# Mutations in a minibinder against a DUF3703 domain-containing protein

The target was a DUF3703 domain-containing protein from Gammaproteobacteria.

Target sequence: MNKKQQQGYDLYYRSAKKNLKKGNYQQAMTDLGYCHILSKNSYLQHLKIHWRMLLVGFKNGNLKEVRVQMFRCFMAFATAPMLAGTQPNGNPGDSNHGFFDKLTIPEILQEYF

Starting binder sequence: DESFEDVLGEWRETLGVFKANPDKLRRIFRVIARIDPETLAGFVASLADEPEIQRIYREVKAEQ

Predicted starting complex, target first:
Amino acid sequence: MNKKQQQGYDLYYRSAKKNLKKGNYQQAMTDLGYCHILSKNSYLQHLKIHWRMLLVGFKNGNLKEVRVQMFRCFMAFATAPMLAGTQPNGNPGDSNHGFFDKLTIPEILQEYF
Amino acid sequence: DESFEDVLGEWRETLGVFKANPDKLRRIFRVIARIDPETLAGFVASLADEPEIQRIYREVKAEQ
């Protein structure tokens, strides 16, 4: 991640943890989706987000989210961290988007690119 | 590396919550074992040093 992407990532990661503590699971997942988009080229930071999404799904009782994030955490361990796409991808990485879906970067994140 | 420690911390926190809620984890494992058993098996295999979670998985698998 570049410096601007790291700033956005840290902002939304803190927001996600705060929202999770408050039980605002939908907002926590939205914040983590932003972190996922910002961390596409940073394997460890990207993996950290999938683990947090798994935790949110577990606390929320969202079985779809838990299943999808278990898969994505496993895939991160099973595949080489060589999926460095140079093109930005707006896929938030949550269970409502396909693993290979390509989306535009949300407007709220444009300032970090 | 601070990024590596962050990932380990996230991992430990998540698994700690699973272990603190064994009945909930068992119920979730039952559903996933039915609809996507290979994903559950792969995920649990990555948790080699988690005997409590491995035991819950084996109990759920034995029910199938």

All structures and binding outcomes were computed predictions, untested by experiment.

## F18M/I28Y

In the starting binder, F18 on helix 1 lay against target L54 and F58, and I28 on helix 2 touched target F58 and L63. The F18M/I28Y mutant looked like a large improvement in predicted binding and became the parent.

M18 kept the same partners. Y28 hydrogen-bonded to the backbone of target F58 and G61 and packed against both, as well as L63 and V66. Tyrosine probably suited this helix end by offering both a ring and a hydroxyl, although neither mutation was tested alone.

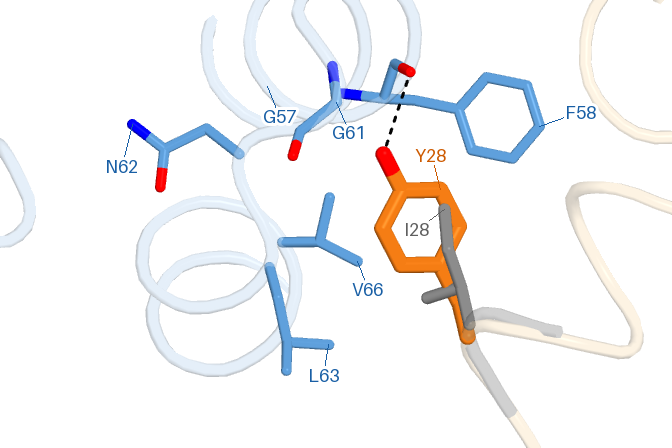
I28Y, with the old side chain in gray, the new one in orange, and target residues including F58, G61, L63 and V66 in blue. Here and below, any dashes link polar atoms that lie close in one sampled model; the text goes by what most predictions agree on, which may be fewer bonds.

## Y28Q/G42A

Binder Y28 bonded to the target backbone, while G42 on helix 3 only grazed target F74. For predicted binding, Y28Q/G42A was very harmful, and the parent was kept. The variant could not be placed reliably on the target, so losing the ring and enlarging the glycine both remained possible causes.

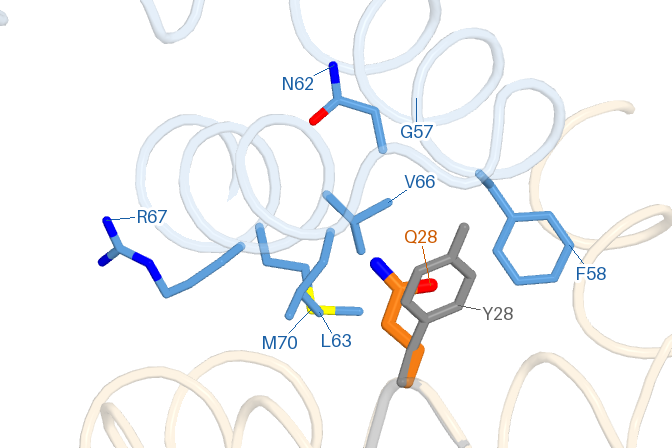
Y28Q, superimposed on the parent's pose, near target F58, L63 and V66.

## K24T/Y28R

Binder K24 rested on target F58 and hydrogen-bonded to the backbone of F58 and K59, beside the site held by Y28. The K24T/Y28R variant was predicted to bind far less avidly than the parent and was dropped. No dependable binding mode emerged. Threonine may have been too short to reach the backbone, and arginine may have packed less well than a ring.

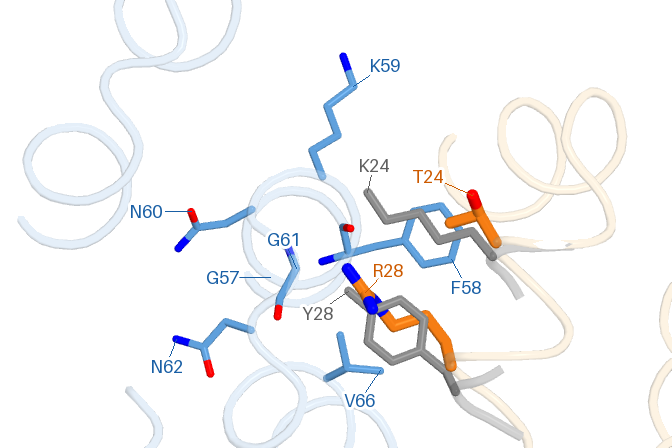
K24T and Y28R, overlaid on the parent's pose, with target F58, K59, G61 and V66.

## E2G/L25F

Binder E2 touched target Q45, and L25 touched target F58. In the model, E2G/L25F looked like a large step backward, and it was discarded.

G2 made no stable contact, while F25 still met F58. Binder Y28 lost its hydrogen bond to the F58 backbone, and E13 lost contact with target L55. The larger ring may have displaced helix 2, or glycine may have loosened the start of helix 1.

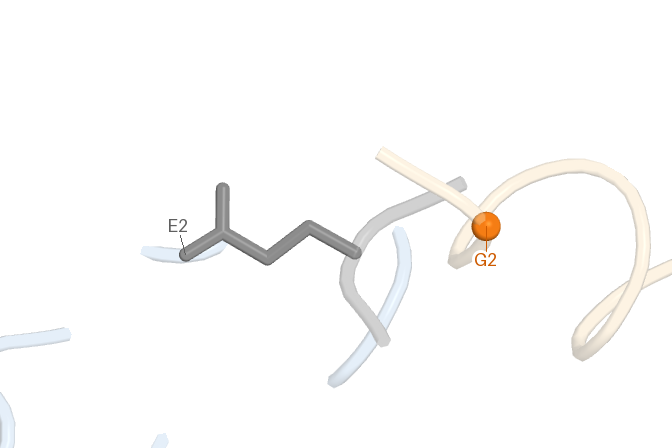
E2G, with the parent superimposed on the variant's pose and no target residue near enough to draw.

## T14V

Binder T14 sat among target W51, L54 and L55 and hydrogen-bonded to the W51 backbone. For predicted binding, T14V was beneficial, and this variant became the parent.

V14 packed against W51 and L55 without the hydrogen bond. Along helix 1, binder F4 reached target L44, V7 traded target L47 for W51, and the salt bridge to target K48 passed from D6 to E2. Valine has nearly the shape of threonine, so the gain suggested that this hydrophobic patch preferred a methyl group to a hydroxyl.

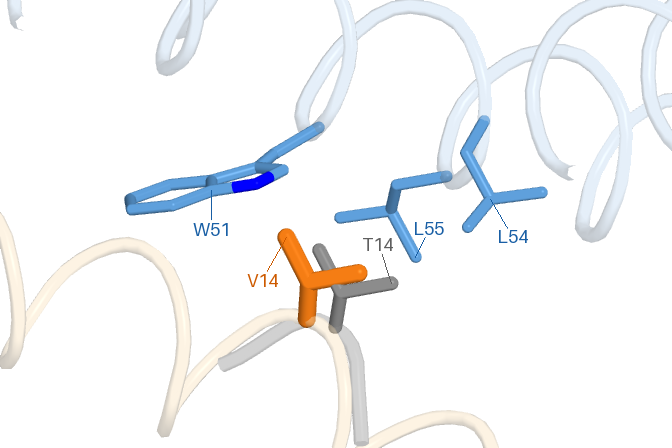
T14V beside target W51, L54 and L55.

## S3E

Binder S3 had no consistent contact with the target. The S3E variant was expected to bind less avidly than the parent and was not retained. E3 touched target L44 and hydrogen-bonded to Q45, but binder E2 lost its salt bridge to target K48. The new contacts may not have repaid that loss or the cost of adjacent negative charges.

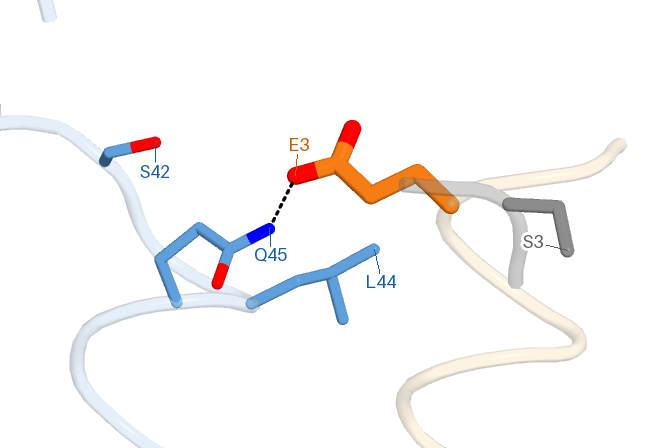
S3E near target S42, L44 and Q45.

## E10Y/G42V

Binder E10 formed salt bridges with target K17 and R52, hydrogen-bonded to Y13 and lay along K48. Binder G42 brushed target F74. The E10Y/G42V mutant looked like a major setback in the prediction and was rejected.

Y10 kept only the K48 contact, V42 pressed against F74, and binder Y28 lost a hydrogen bond that the parent made to the target G57 backbone. Removing an acid from a basic patch was probably costly, though added bulk at position 42 could also explain the result.

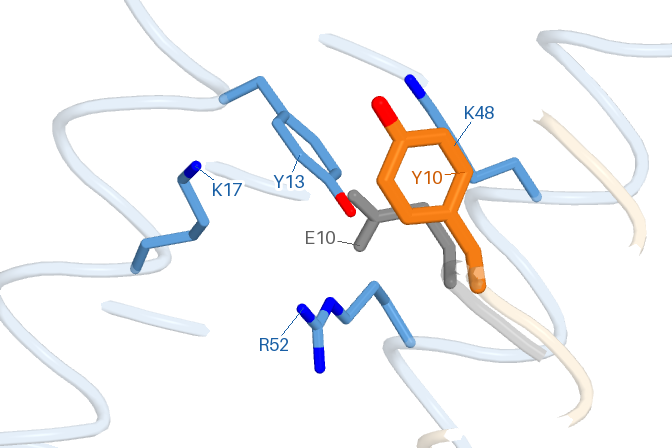
E10Y among target Y13, K17, K48 and R52.

## E10L/Y28F

Binder E10 engaged the target's basic patch, and Y28 bonded to the backbone of target G57, F58 and G61. For modelled binding, E10L/Y28F was severely damaging, and the parent stood. The complex was too uncertain to assign contacts. Neither new side chain could form hydrogen bonds, so two polar anchors were plausibly lost together.

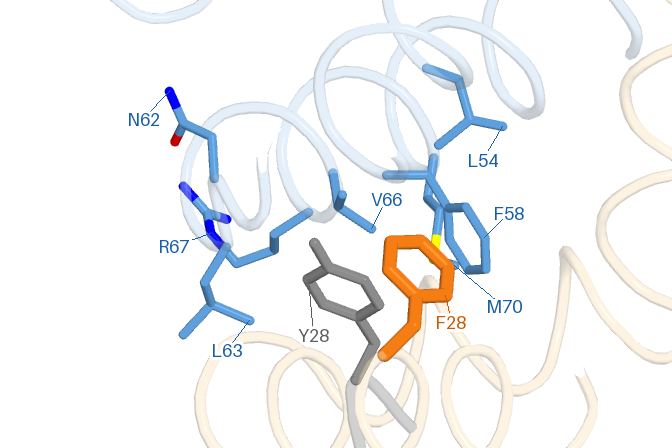
Y28F, placed on the parent's pose, near target F58, L63 and V66.

## E13Y/L40Y

Binder E13 formed a salt bridge with target R52, and L40 on helix 3 scarcely reached target M70. The E13Y/L40Y variant was predicted to bind about as well as the parent, which was kept.

The tyrosine at binder position 13 lay against target R52 and L55, while Y40 found no lasting partner. Binder E10 lost its bridge to target K17, and I32 lost contact with target M70. The new packing may have roughly offset the lost interactions.

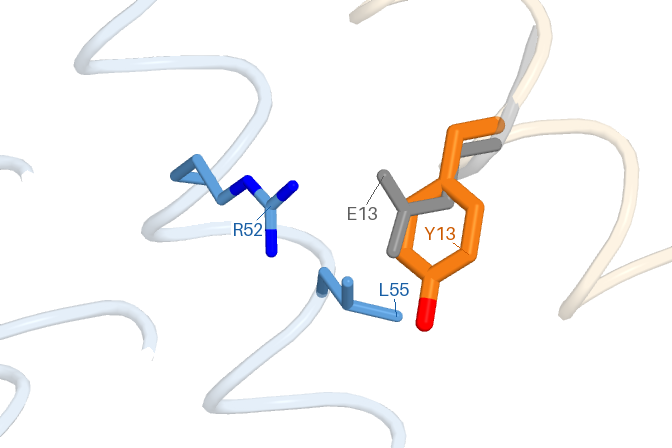
E13Y beside target R52 and L55.

## E13T/N21A

Binder E13 paired with target R52, and N21, in the loop after helix 1, touched target F58. The E13T/N21A mutant looked like a step backward in predicted binding and was set aside. T13 hardly reached R52, whereas A21 still met F58. Losing the salt bridge without compensating packing was a likely cause, though alanine may also have altered the loop.

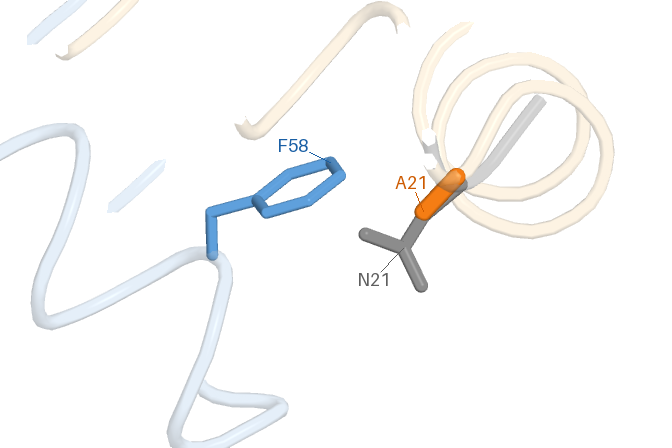
N21A next to target F58.

## Y28F/L40M

Binder Y28 bonded to the backbone of target G57, F58 and G61, and L40 made marginal contact with target M70. For computed binding, Y28F/L40M was very harmful, and neither mutation was kept.

F28 retained the packing against target F58, G61, L63 and V66 but none of the hydrogen bonds, and M40 settled against M70. Because the ring's contacts survived, the missing hydroxyl was the likeliest explanation, although an effect of L40M could not be excluded.

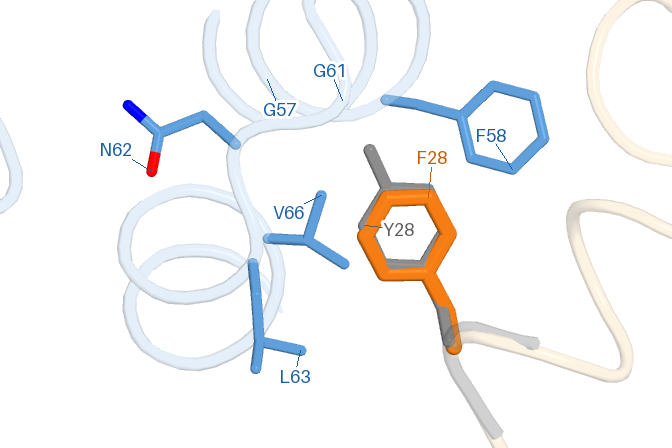
Y28F with target G57, F58, G61, L63 and V66.

## E2L/L25R

Binder E2 formed a salt bridge with target K48, and L25 lay against target F58. The E2L/L25R variant was expected to bind much less avidly than the parent and was dropped. It gave no trustworthy pose. A lost charge pair, or a new charge in the hydrophobic cluster around F58, could have been responsible.

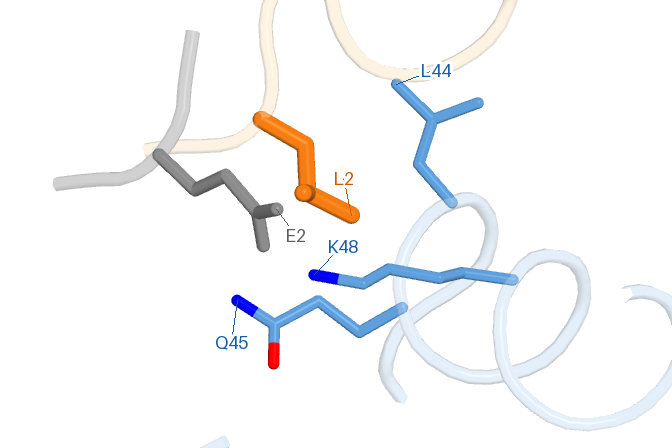
E2L near target L44, Q45 and K48.

## G42A

Binder G42 made only glancing contact with target F74. The G42A mutant looked like a large step backward in the model, and glycine was retained.

A42 packed against F74 and nothing was lost elsewhere, so the contacts did not explain the decline. Even a methyl group may have been too large here. The result suggested that position 42 could also have contributed to the losses with Y28Q/G42A and E10Y/G42V.

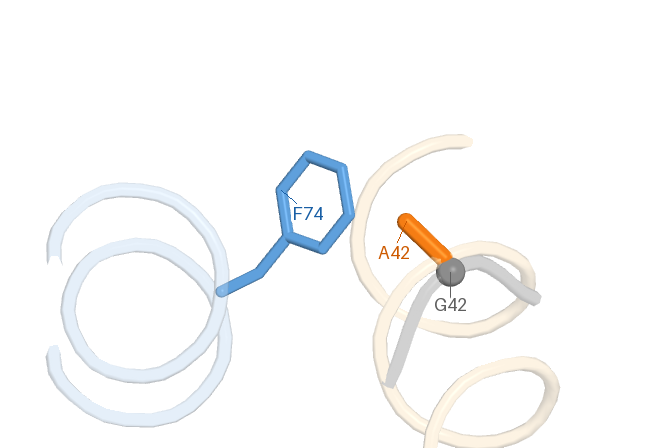
G42A facing target F74.

## K24Q/T39I

Binder K24 hydrogen-bonded to the backbone of target F58 and K59, and T39 on helix 3 touched target M70 and F71. For predicted binding, K24Q/T39I was strongly detrimental, and the parent was unchanged.

Q24 still touched F58 but made neither hydrogen bond, I39 kept the threonine's partners, and binder F4 lost target L44. Lysine's reach and charge probably suited the exposed carbonyls at the end of the target helix, but the two mutations were not separated.

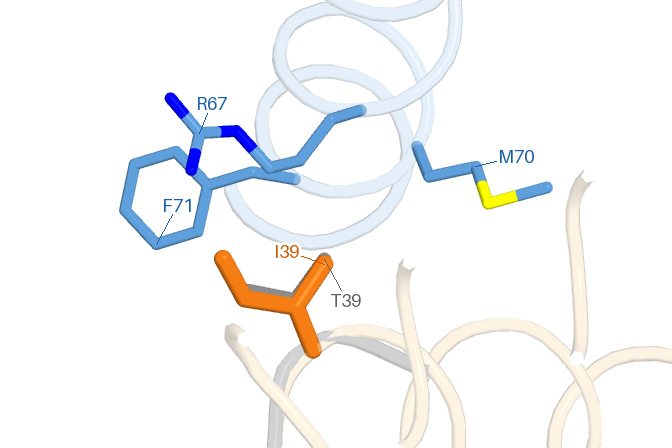
T39I beside target R67, M70 and F71.

## L25V/D36L

Binder L25 contacted target F58, and D36, in the loop after helix 2, formed a salt bridge with target R67. The L25V/D36L variant was predicted to bind far more weakly than the parent and was discarded.

V25 stayed on F58, but L36 only skimmed R67. Contacts along helix 1 also shifted, and binder E2 lost its bridge to target K48. Leaving R67 without its acidic partner was a plausible cause, as was the smaller side chain at position 25.

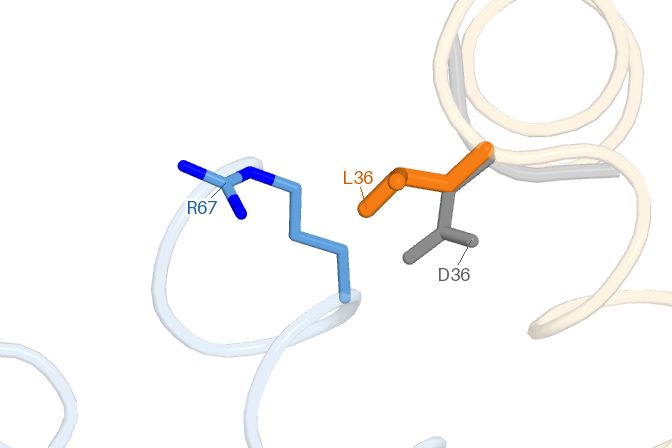
D36L next to target R67.

## E10W/K24V

Binder E10 paired with target K17 and R52, and K24 bonded to the backbone of target F58 and K59. The E10W/K24V mutant looked much poorer in predicted binding and was rejected. Its position on the target could not be established. Both mutations removed charged side chains that had made polar contacts, and either may have been enough.

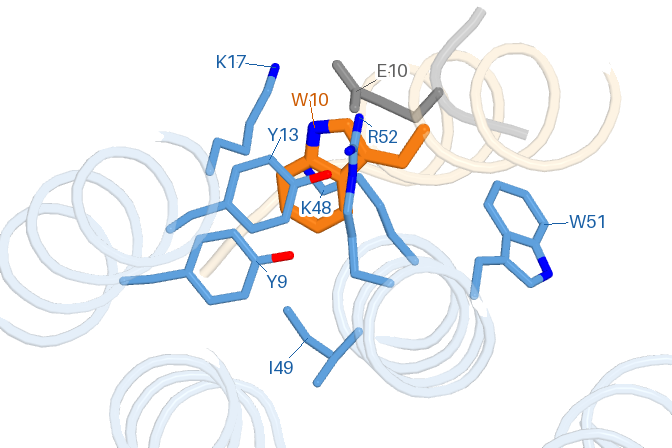
E10W, superimposed on the parent's pose, among target Y13, K17, K48 and R52.

## F4Y/W11K

Binder F4 touched target L44, and W11 lay against target W51 and L54. For predicted binding, F4Y/W11K was beneficial, and both mutations were carried forward.

Y4 only grazed L44, and K11 kept the W51 contact. Binder S3 gained target L44, V7 moved from target W51 to L47, D6 replaced E2 in the bridge to target K48, and E10 lost its bridge to target K17. These exchanges did not clearly explain the gain. A flexible lysine may have let helix 1 settle better, but neither mutation could be credited alone.

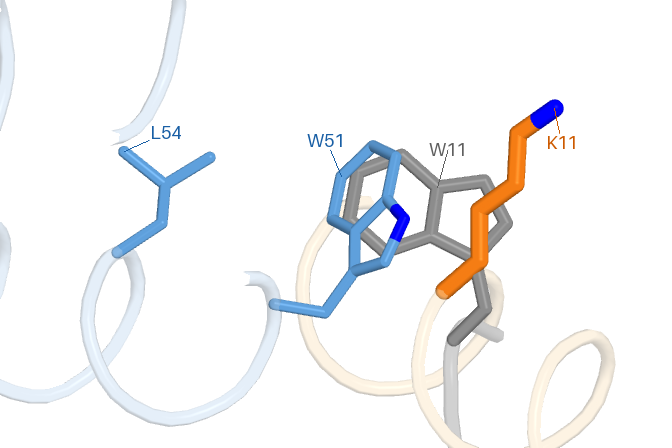
W11K beside target W51 and L54.

## M18W/F43W

Binder M18 touched target L54 and F58, and F43 on helix 3 touched target W51, L54 and M70. The M18W/F43W variant was expected to bind less avidly than the parent and was not adopted.

Both tryptophans kept those partners, W18 also reached target V66 and M70, and binder L40 and L47 gained contacts. However, binder K24 and Y28 lost hydrogen bonds to the backbone of target K59 and G57, respectively, and L25 left target F58. The added bulk may have pushed helix 2 out of position.

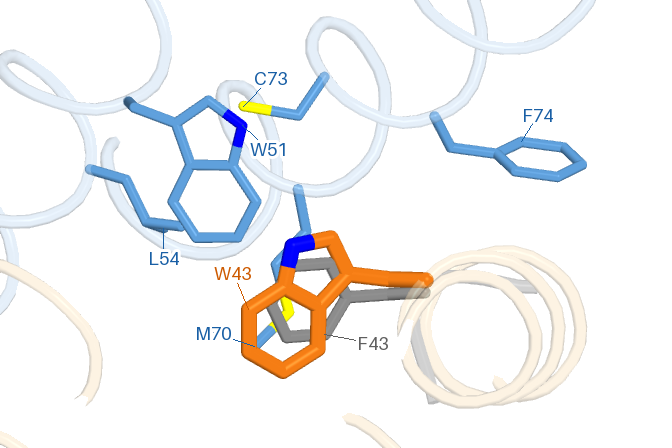
F43W among target W51, L54, M70 and F74.

## Final design and interface requirements

The best design was F4Y/W11K/T14V/F18M/I28Y. It was predicted to bind far better than the starting binder, and its interface was modelled with confidence.

Final binder sequence: DESYEDVLGEKREVLGVMKANPDKLRRYFRVIARIDPETLAGFVASLADEPEIQRIYREVKAEQ

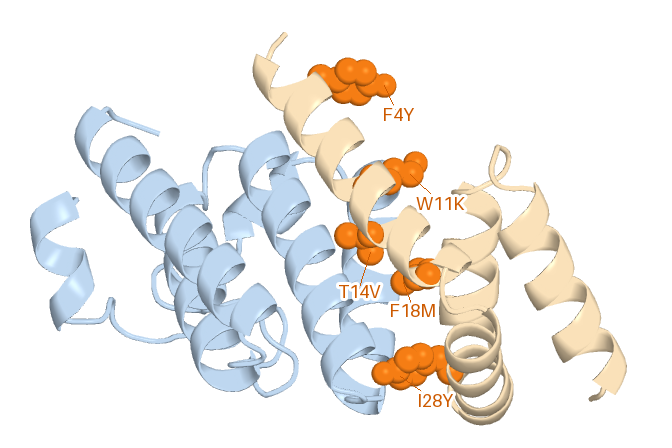
The final complex, with the target in pale blue, the binder in pale orange and the mutated side chains as orange spheres.

The predictions favored a binder that covered the hydrophobic face formed by target W51, L54, L55, F58 and M70, chiefly with V14, V17, M18, L25, I32 and F43. Valine was preferred to threonine at binder position 14, and position 11 did not need an aromatic ring.

Around that core, they favored polar anchors, although the evidence came from paired mutations. A tyrosine at binder position 28 and a lysine at 24 engaged the target backbone between G57 and G61. Acidic side chains matched the target's basic residues, with binder E10 and E13 facing R52, D36 facing R67, and D6 or E2 facing K48.

The predictions disfavored variants that removed the anchors at binder positions 10, 24, 28 or 36, replaced L25, enlarged G42, put glutamate at position 3, or placed tryptophans at both 18 and 43. Extra packing tended to count for less than preserving the hydrogen bonds to the target backbone.